# Mutating a minibinder against a YciI family protein

The target was a YciI family protein from Micrococcales.

Target sequence: MSLFTVTYRYTPGSGAGRDEHRPAHLAFLQRLFDEGRLVVSGPTDATGPEPGALLVVRGDSVDDVDATMAGDPFARQGYVERTTRSWAPKFGAARLAETVVETVQTGSAAAR

Starting binder sequence: SAIEAMKNLVYKVAKERLPKNYGKYFKKINEAIKEADEKVAKAPKKAKKKVKARAERLVMNLMYNMLYYLLNGN

Nothing was measured in a lab: all structures and effects on binding are computed predictions.

## 1. K24S

Predicted affinity following K24S turned out lower. In the starting design, Lys24 on the binder's second helix lay against the target's Glu20 and Pro23 and formed a salt bridge with Glu20. The mutant could not be placed reliably on the target, but a short, neutral serine cannot supply that charge pairing. The starting design remained the baseline.

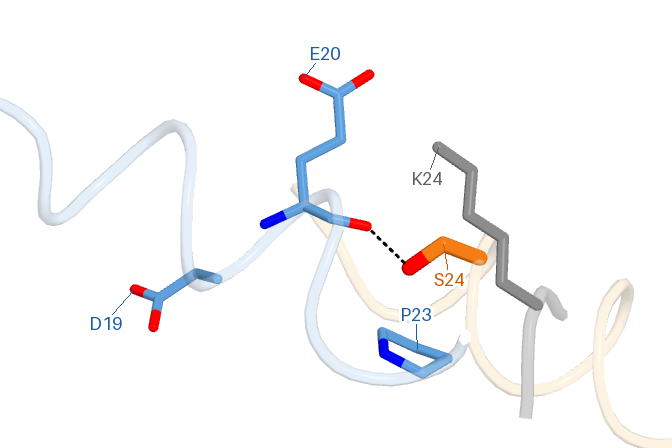
K24S, with the old side chain in gray, the new one in orange, and target residues Asp19, Glu20 and Pro23 in blue. In every panel, a dashed line is a polar contact in that particular model; only those that persist from model to model count as bonds in the text.

## 2. K28V

All told, the K28V mutant was predicted to bind more strongly, and it became the baseline. Lys28, on the binder's second helix, had touched the target's Pro23 and Ala24, whereas valine touched only Pro23. Elsewhere, binder Leu62 gained contact with target Ala27, while hydrogen bonds to the target's Gln30 and Asp34 and packing against its Phe33 were lost. A compact, nonpolar side chain may suit the proline and alanine surface better than a long, charged one.

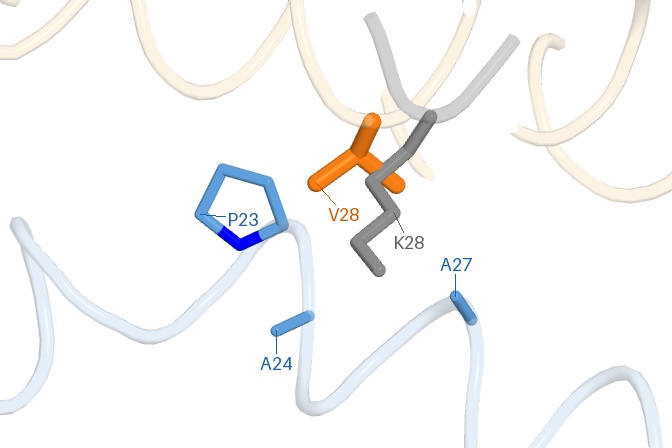
K28V beside target residues Pro23, Ala24 and Ala27.

## 3. R54K + Y69Q

With R54K + Y69Q in place, the modelled binder appeared to underperform the baseline, and neither mutation was kept. Both sat on its third helix. Arg54 had only grazed target Asp34, and lysine made no lasting contact. Tyr69 had rested against the target's Arg22 and Leu26, while glutamine reached only Leu26. Binder Leu18 also came away from target Asp19, and binder Leu62 from target Leu26. Losing the broad aromatic ring was a plausible cause, though this mutant could not separate the two changes.

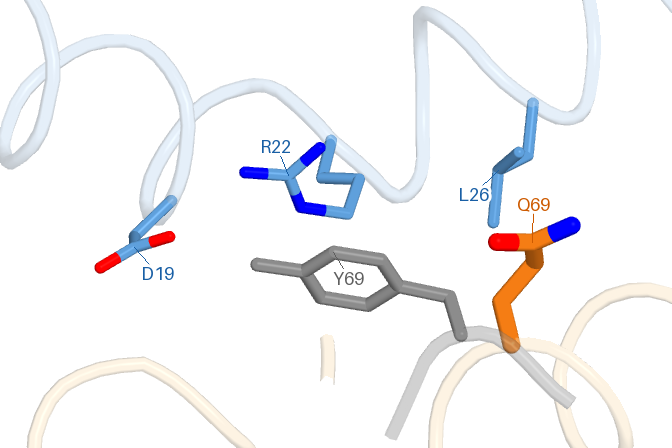
Y69Q with target residues Asp19, Arg22 and Leu26.

## 4. V28Y

When V28Y was introduced into the baseline, predicted binding weakened. Tyrosine spread across the target's Pro23, Ala24 and Ala27, where valine had met only Pro23, and the binder shifted. It gained contacts with the target's Arg31, Phe33 and Asp34, but its Lys24 lost the salt bridge to target Glu20 and its Leu62 left target Ala27. The bulky ring may have traded a good fit for less useful contacts, and Val28 stayed.

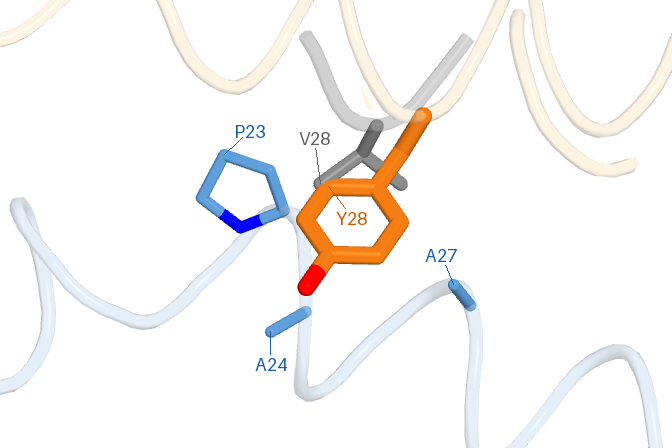
V28Y next to the target's Pro23, Ala24 and Ala27.

## 5. K24Y

K24Y was likely a setback for predicted binding and was dropped. Tyrosine lay against target Glu20 and hydrogen-bonded to it, and binder Arg54 regained a hydrogen bond to the backbone of target Asp34. The salt bridge to Glu20 was gone, however. Together with the serine result, this suggested that positive charge mattered at binder position 24.

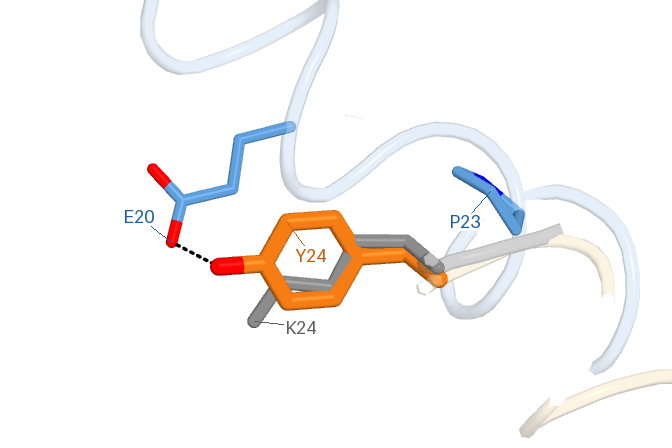
K24Y with the target's Glu20 and Pro23.

## 6. Y25A

Computed affinity following Y25A turned out far lower, so tyrosine was retained. Tyr25, on the binder's second helix, had packed against target Pro23, and the alanine mutant yielded no trustworthy bound arrangement. Aromatic rings often stack favorably on proline, and alanine's methyl group was probably too small to replace that surface.

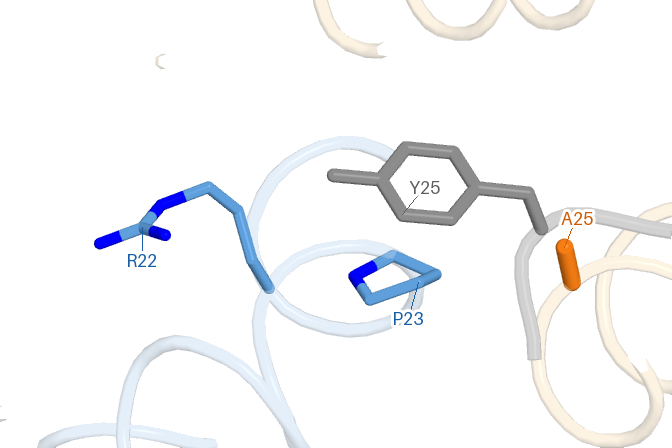
Y25A near target residues Arg22 and Pro23.

## 7. L58S

Overall, the L58S mutant was predicted to bind far more strongly, and it was carried forward. Leu58, on the binder's third helix, had pressed a greasy side chain against the target's charged Asp34. Serine hydrogen-bonded to that residue instead. Farther along the helix, binder Asn61 recovered its hydrogen bond to target Gln30, and binder Asn65 settled against target Leu26. The small hydroxyl side chain probably gave the aspartate a more suitable partner and let the helix sit more snugly.

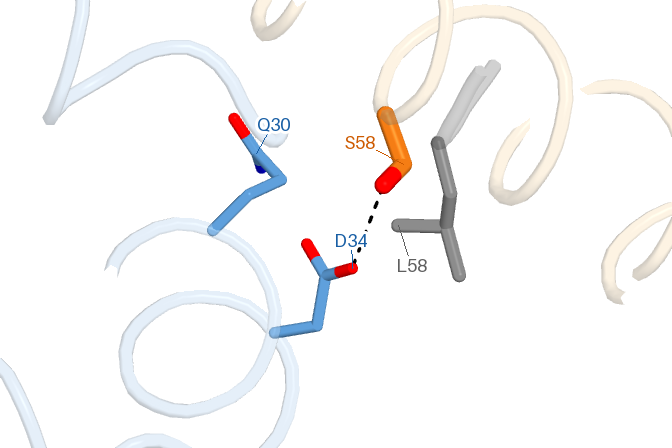
L58S alongside target residues Gln30 and Asp34.

## 8. N21H

With N21H in place, the binder appeared to match the baseline in predicted affinity. Asn21, on its second helix, had touched target Glu20. Histidine reached the target's Asp19 as well, and the binder moved on the surface. The added contact brought no evident benefit, so the mutation was not kept.

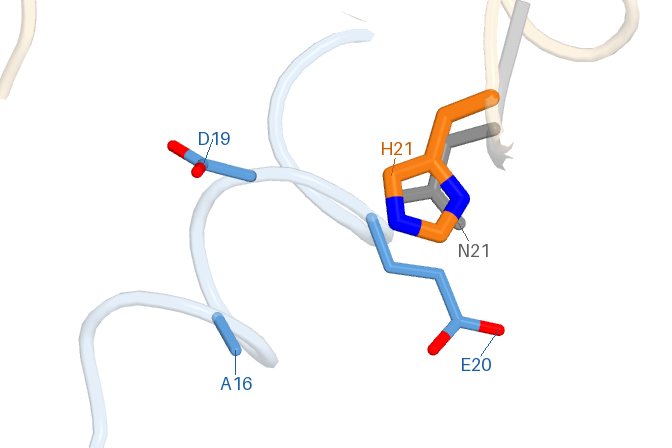
N21H with the target's Ala16, Asp19 and Glu20.

## 9. N21E + S58N

When N21E + S58N was introduced, modelled binding weakened and the baseline stood. Binder Glu21 touched the target's Asp19 and Glu20, bringing its negative charge close to that of Glu20. Binder Asn58 kept a hydrogen bond to target Asp34 and also packed against it. The binder's Asn65 and Tyr69 both left target Leu26, although Tyr69 gained a hydrogen bond to target Arg22. Charge repulsion could explain the decline, but so could the extra bulk at position 58.

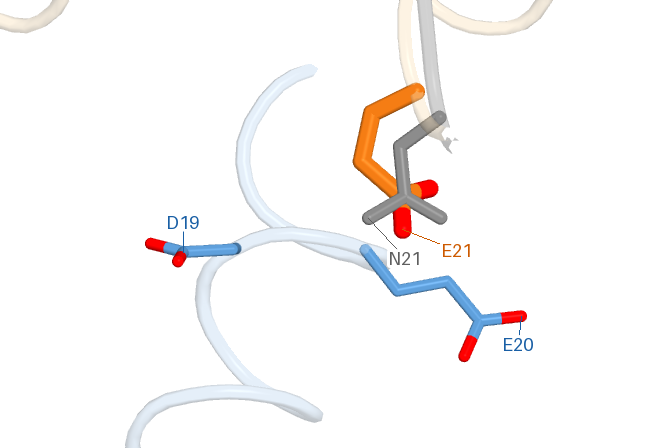
N21E beside target residues Asp19 and Glu20.

## 10. L62Q

L62Q was likely a step backward in predicted affinity and was set aside. Leu62, on the binder's third helix, had nestled against the target's Leu26, Ala27 and Gln30. Glutamine preserved the Ala27 and Gln30 contacts, including a backbone hydrogen bond to Gln30, but lost Leu26, and the binder shifted. A polar amide was presumably a poorer match for this largely hydrophobic patch.

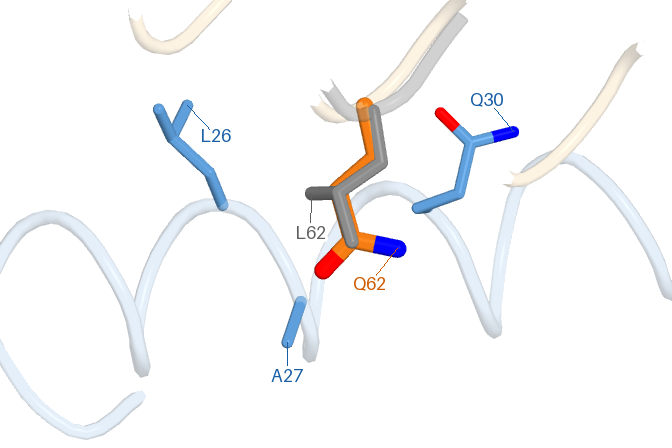
L62Q with target residues Leu26, Ala27 and Gln30.

## 11. E31A

Predicted affinity following E31A turned out essentially unchanged. Neither glutamate nor alanine at this position on the binder's second helix made a lasting contact with the target, which may be why removing the charge mattered so little. The baseline kept Glu31.

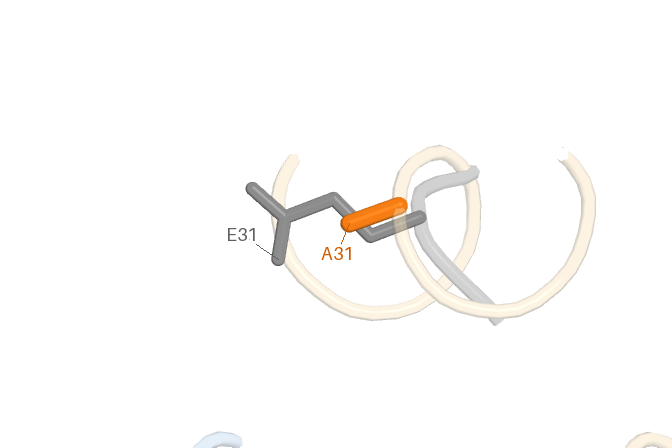
E31A, with no target residue near enough to be shown.

## 12. Y11L + N65Q

All told, the Y11L + N65Q mutant was predicted to bind more strongly, and both mutations joined the baseline. Position 11, on the binder's first helix, had no stable target contact before or after. On the third helix, Gln65 lay against target Leu26 just as asparagine had. Binder Val28 also picked up target Ala24. Glutamine's longer reach may have improved the fit, or leucine may have adjusted the binder's own packing, but neither mutation was tested alone.

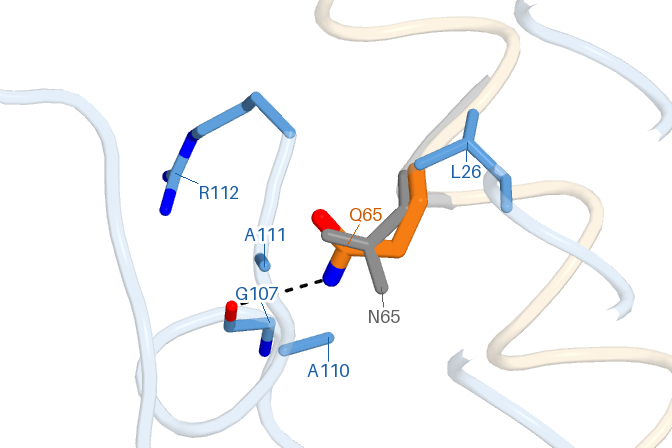
N65Q with the target's Leu26, Gly107, Ala110, Ala111 and Arg112.

## 13. Y68W

Carrying Y68W, the modelled binder appeared to equal the baseline. Tyr68 on its third helix had no persistent contact with the target, and the larger tryptophan ring found none either. The extra aromatic surface seemed to go unused, and tyrosine stayed.

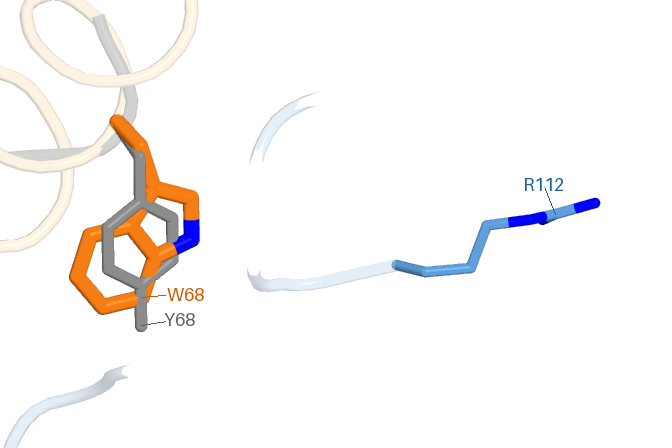
Y68W and target residue Arg112.

## 14. Y64F

When Y64F was introduced, predicted binding was left essentially unchanged. Tyr64, also on the binder's third helix, had not engaged the target steadily, and phenylalanine only brushed target Ala111. The tyrosine hydroxyl seemed to matter little to the interface, and the baseline stayed as it was.

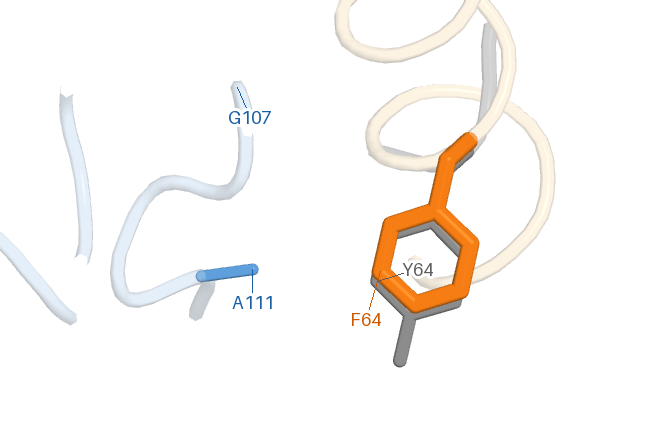
Y64F near the target's Gly107 and Ala111.

## 15. M66I

M66I was likely a setback for computed binding and was not adopted. On the binder's third helix, both methionine and isoleucine packed against the target's Pro23 and Leu26. The binder repositioned, however: its Tyr25 gained a hydrogen bond to the backbone of target Asp19, while its Leu62 stopped packing against target Gln30. Flexible methionine may mold to this surface better than isoleucine, which branches close to the backbone.

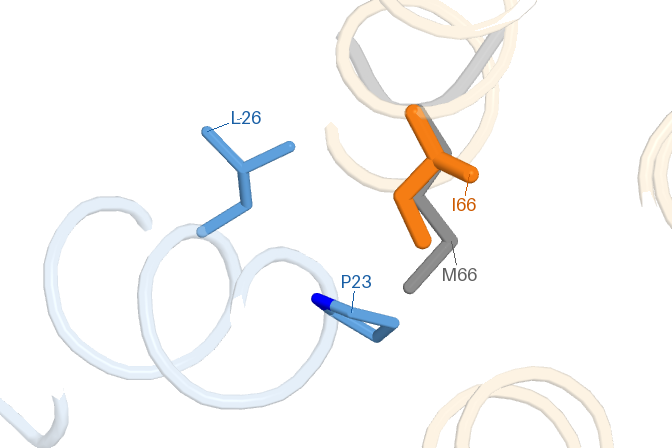
M66I against target residues Pro23 and Leu26.

## 16. L18N

Modelled affinity following L18N turned out about the same, so leucine remained. Leu18, in a binder loop, had leaned on target Asp19, which asparagine hardly reached. The binder shifted, and its Tyr69 exchanged packing against target Leu26 for hydrogen bonds to the target's Asp19 and Arg22. The gains and losses may have roughly cancelled.

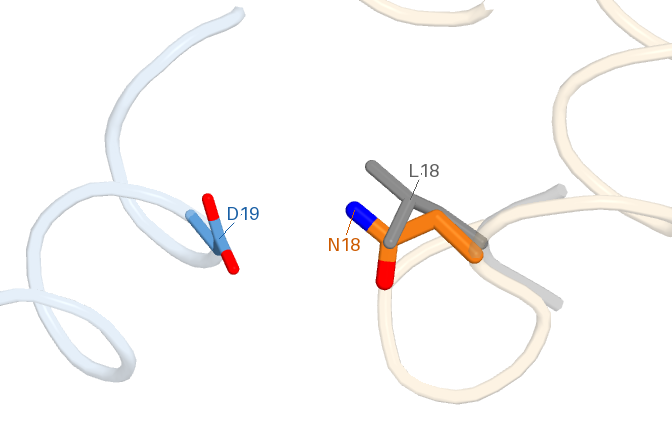
L18N beside target residue Asp19.

## 17. E56N

On balance, the E56N mutant was predicted to bind no differently and was not carried forward. Position 56 on the binder's third helix held no steady contact with the target in either form. Binder Arg57 came to touch target Gly107, and binder Asn74 met target Ala46, but these contacts apparently added little.

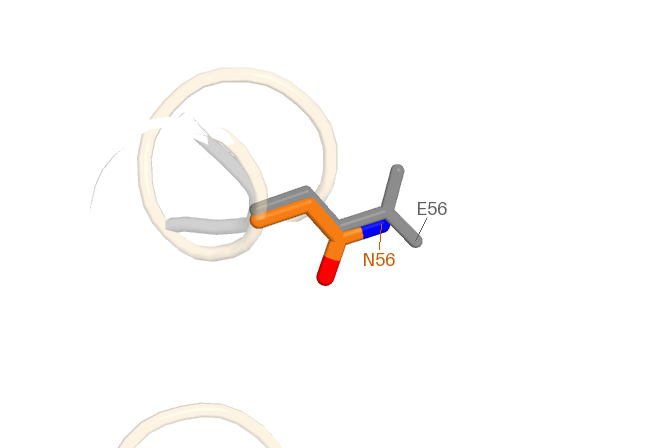
E56N, with no target residue close enough to appear.

## 18. K24F + Y25H

With K24F + Y25H in place, the binder appeared to fall far short of the baseline in predicted affinity, and the pair was discarded. Its Phe24 still touched target Glu20 but could not form lysine's salt bridge. Its His25 still met target Pro23, though with a smaller, more polar ring, and the binder's placement changed. Other substitutions at each position had already fared poorly, so either mutation or both could have contributed.

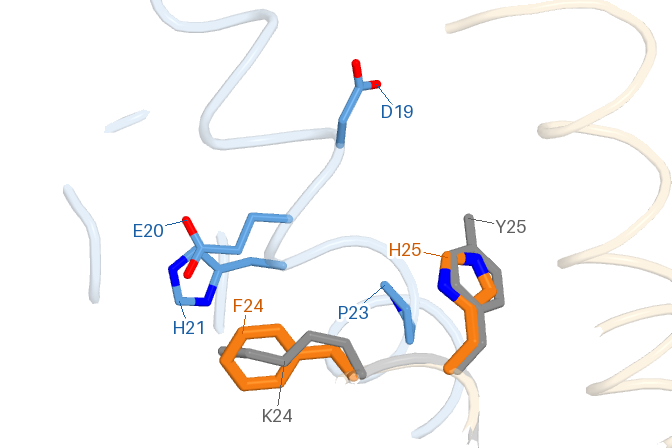
K24F + Y25H with target residues Asp19, Glu20, His21 and Pro23.

## 19. R54K

R54K was likely a wash for predicted binding, and arginine stayed. In this baseline, binder Arg54 hydrogen-bonded to the backbone of target Asp34, whereas lysine only skimmed that residue, so the bond seemed dispensable. This also pointed to Y69Q as the more probable cause of the decline in mutant 3, although the baseline had changed in between.

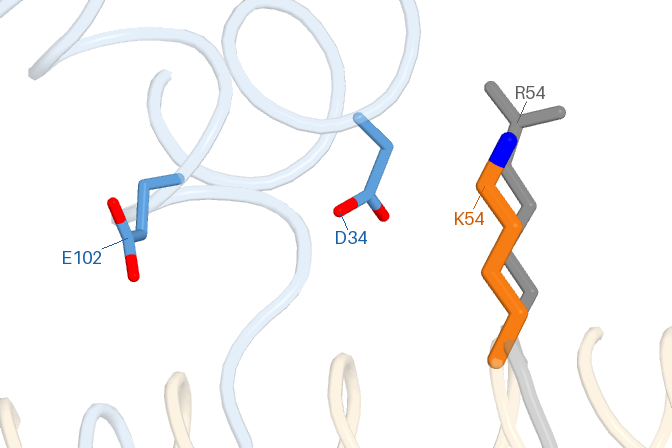
R54K near the target's Asp34 and Glu102.

## The best design and what the predictions favor

The best design was mutant 12, which carried Y11L + K28V + L58S + N65Q. It was predicted to bind far better than the starting design, and its interface was modelled with confidence.

Final binder sequence: SAIEAMKNLVLKVAKERLPKNYGKYFKVINEAIKEADEKVAKAPKKAKKKVKARAERSVMNLMYQMLYYLLNGN

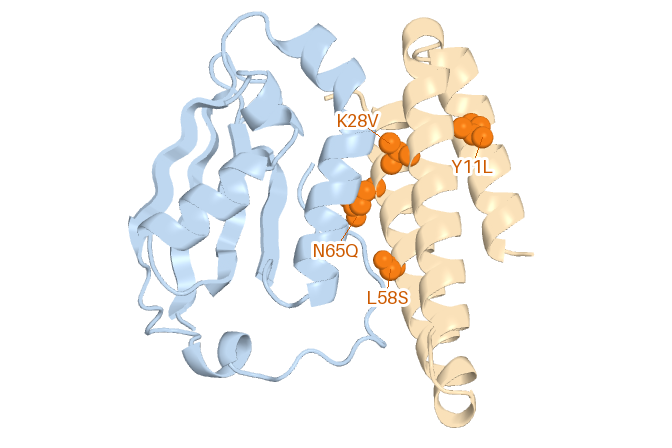
The whole final complex, with the target in pale blue, the binder in pale orange and the side chains that differ from the start as orange spheres.

The predictions favored a binder whose second and third helices matched the chemistry of the target's helical surface from Asp19 to Asp34, which is acidic at both ends and largely nonpolar in the middle. At one end, they preferred a positive charge at binder position 24, where lysine paired with target Glu20. At the other, they preferred a small hydrogen-bond donor at position 58 facing target Asp34, with serine giving the largest predicted gain. Nearby, binder Asn61 offered a polar partner to target Gln30.

In the middle, the target's Pro23, Ala24, Leu26 and Ala27 called for side chains of particular shapes. The favored binder residues were aromatic Tyr25, compact Val28, hydrophobic Leu62, flexible Met66 and probably aromatic Tyr69. Gln65 also lay on this patch, though its benefit was seen only together with Leu11.

The predictions argued against removing the charge at binder position 24, trimming the ring at 25, or placing a bulky ring at 28, a polar amide at 62 or isoleucine at 66. An acidic residue at 21 was also suspect, though never tested alone. The single mutations tried at 18, 31, 54, 56, 64 and 68 made little difference, and extra contacts alone were no guarantee of stronger predicted binding.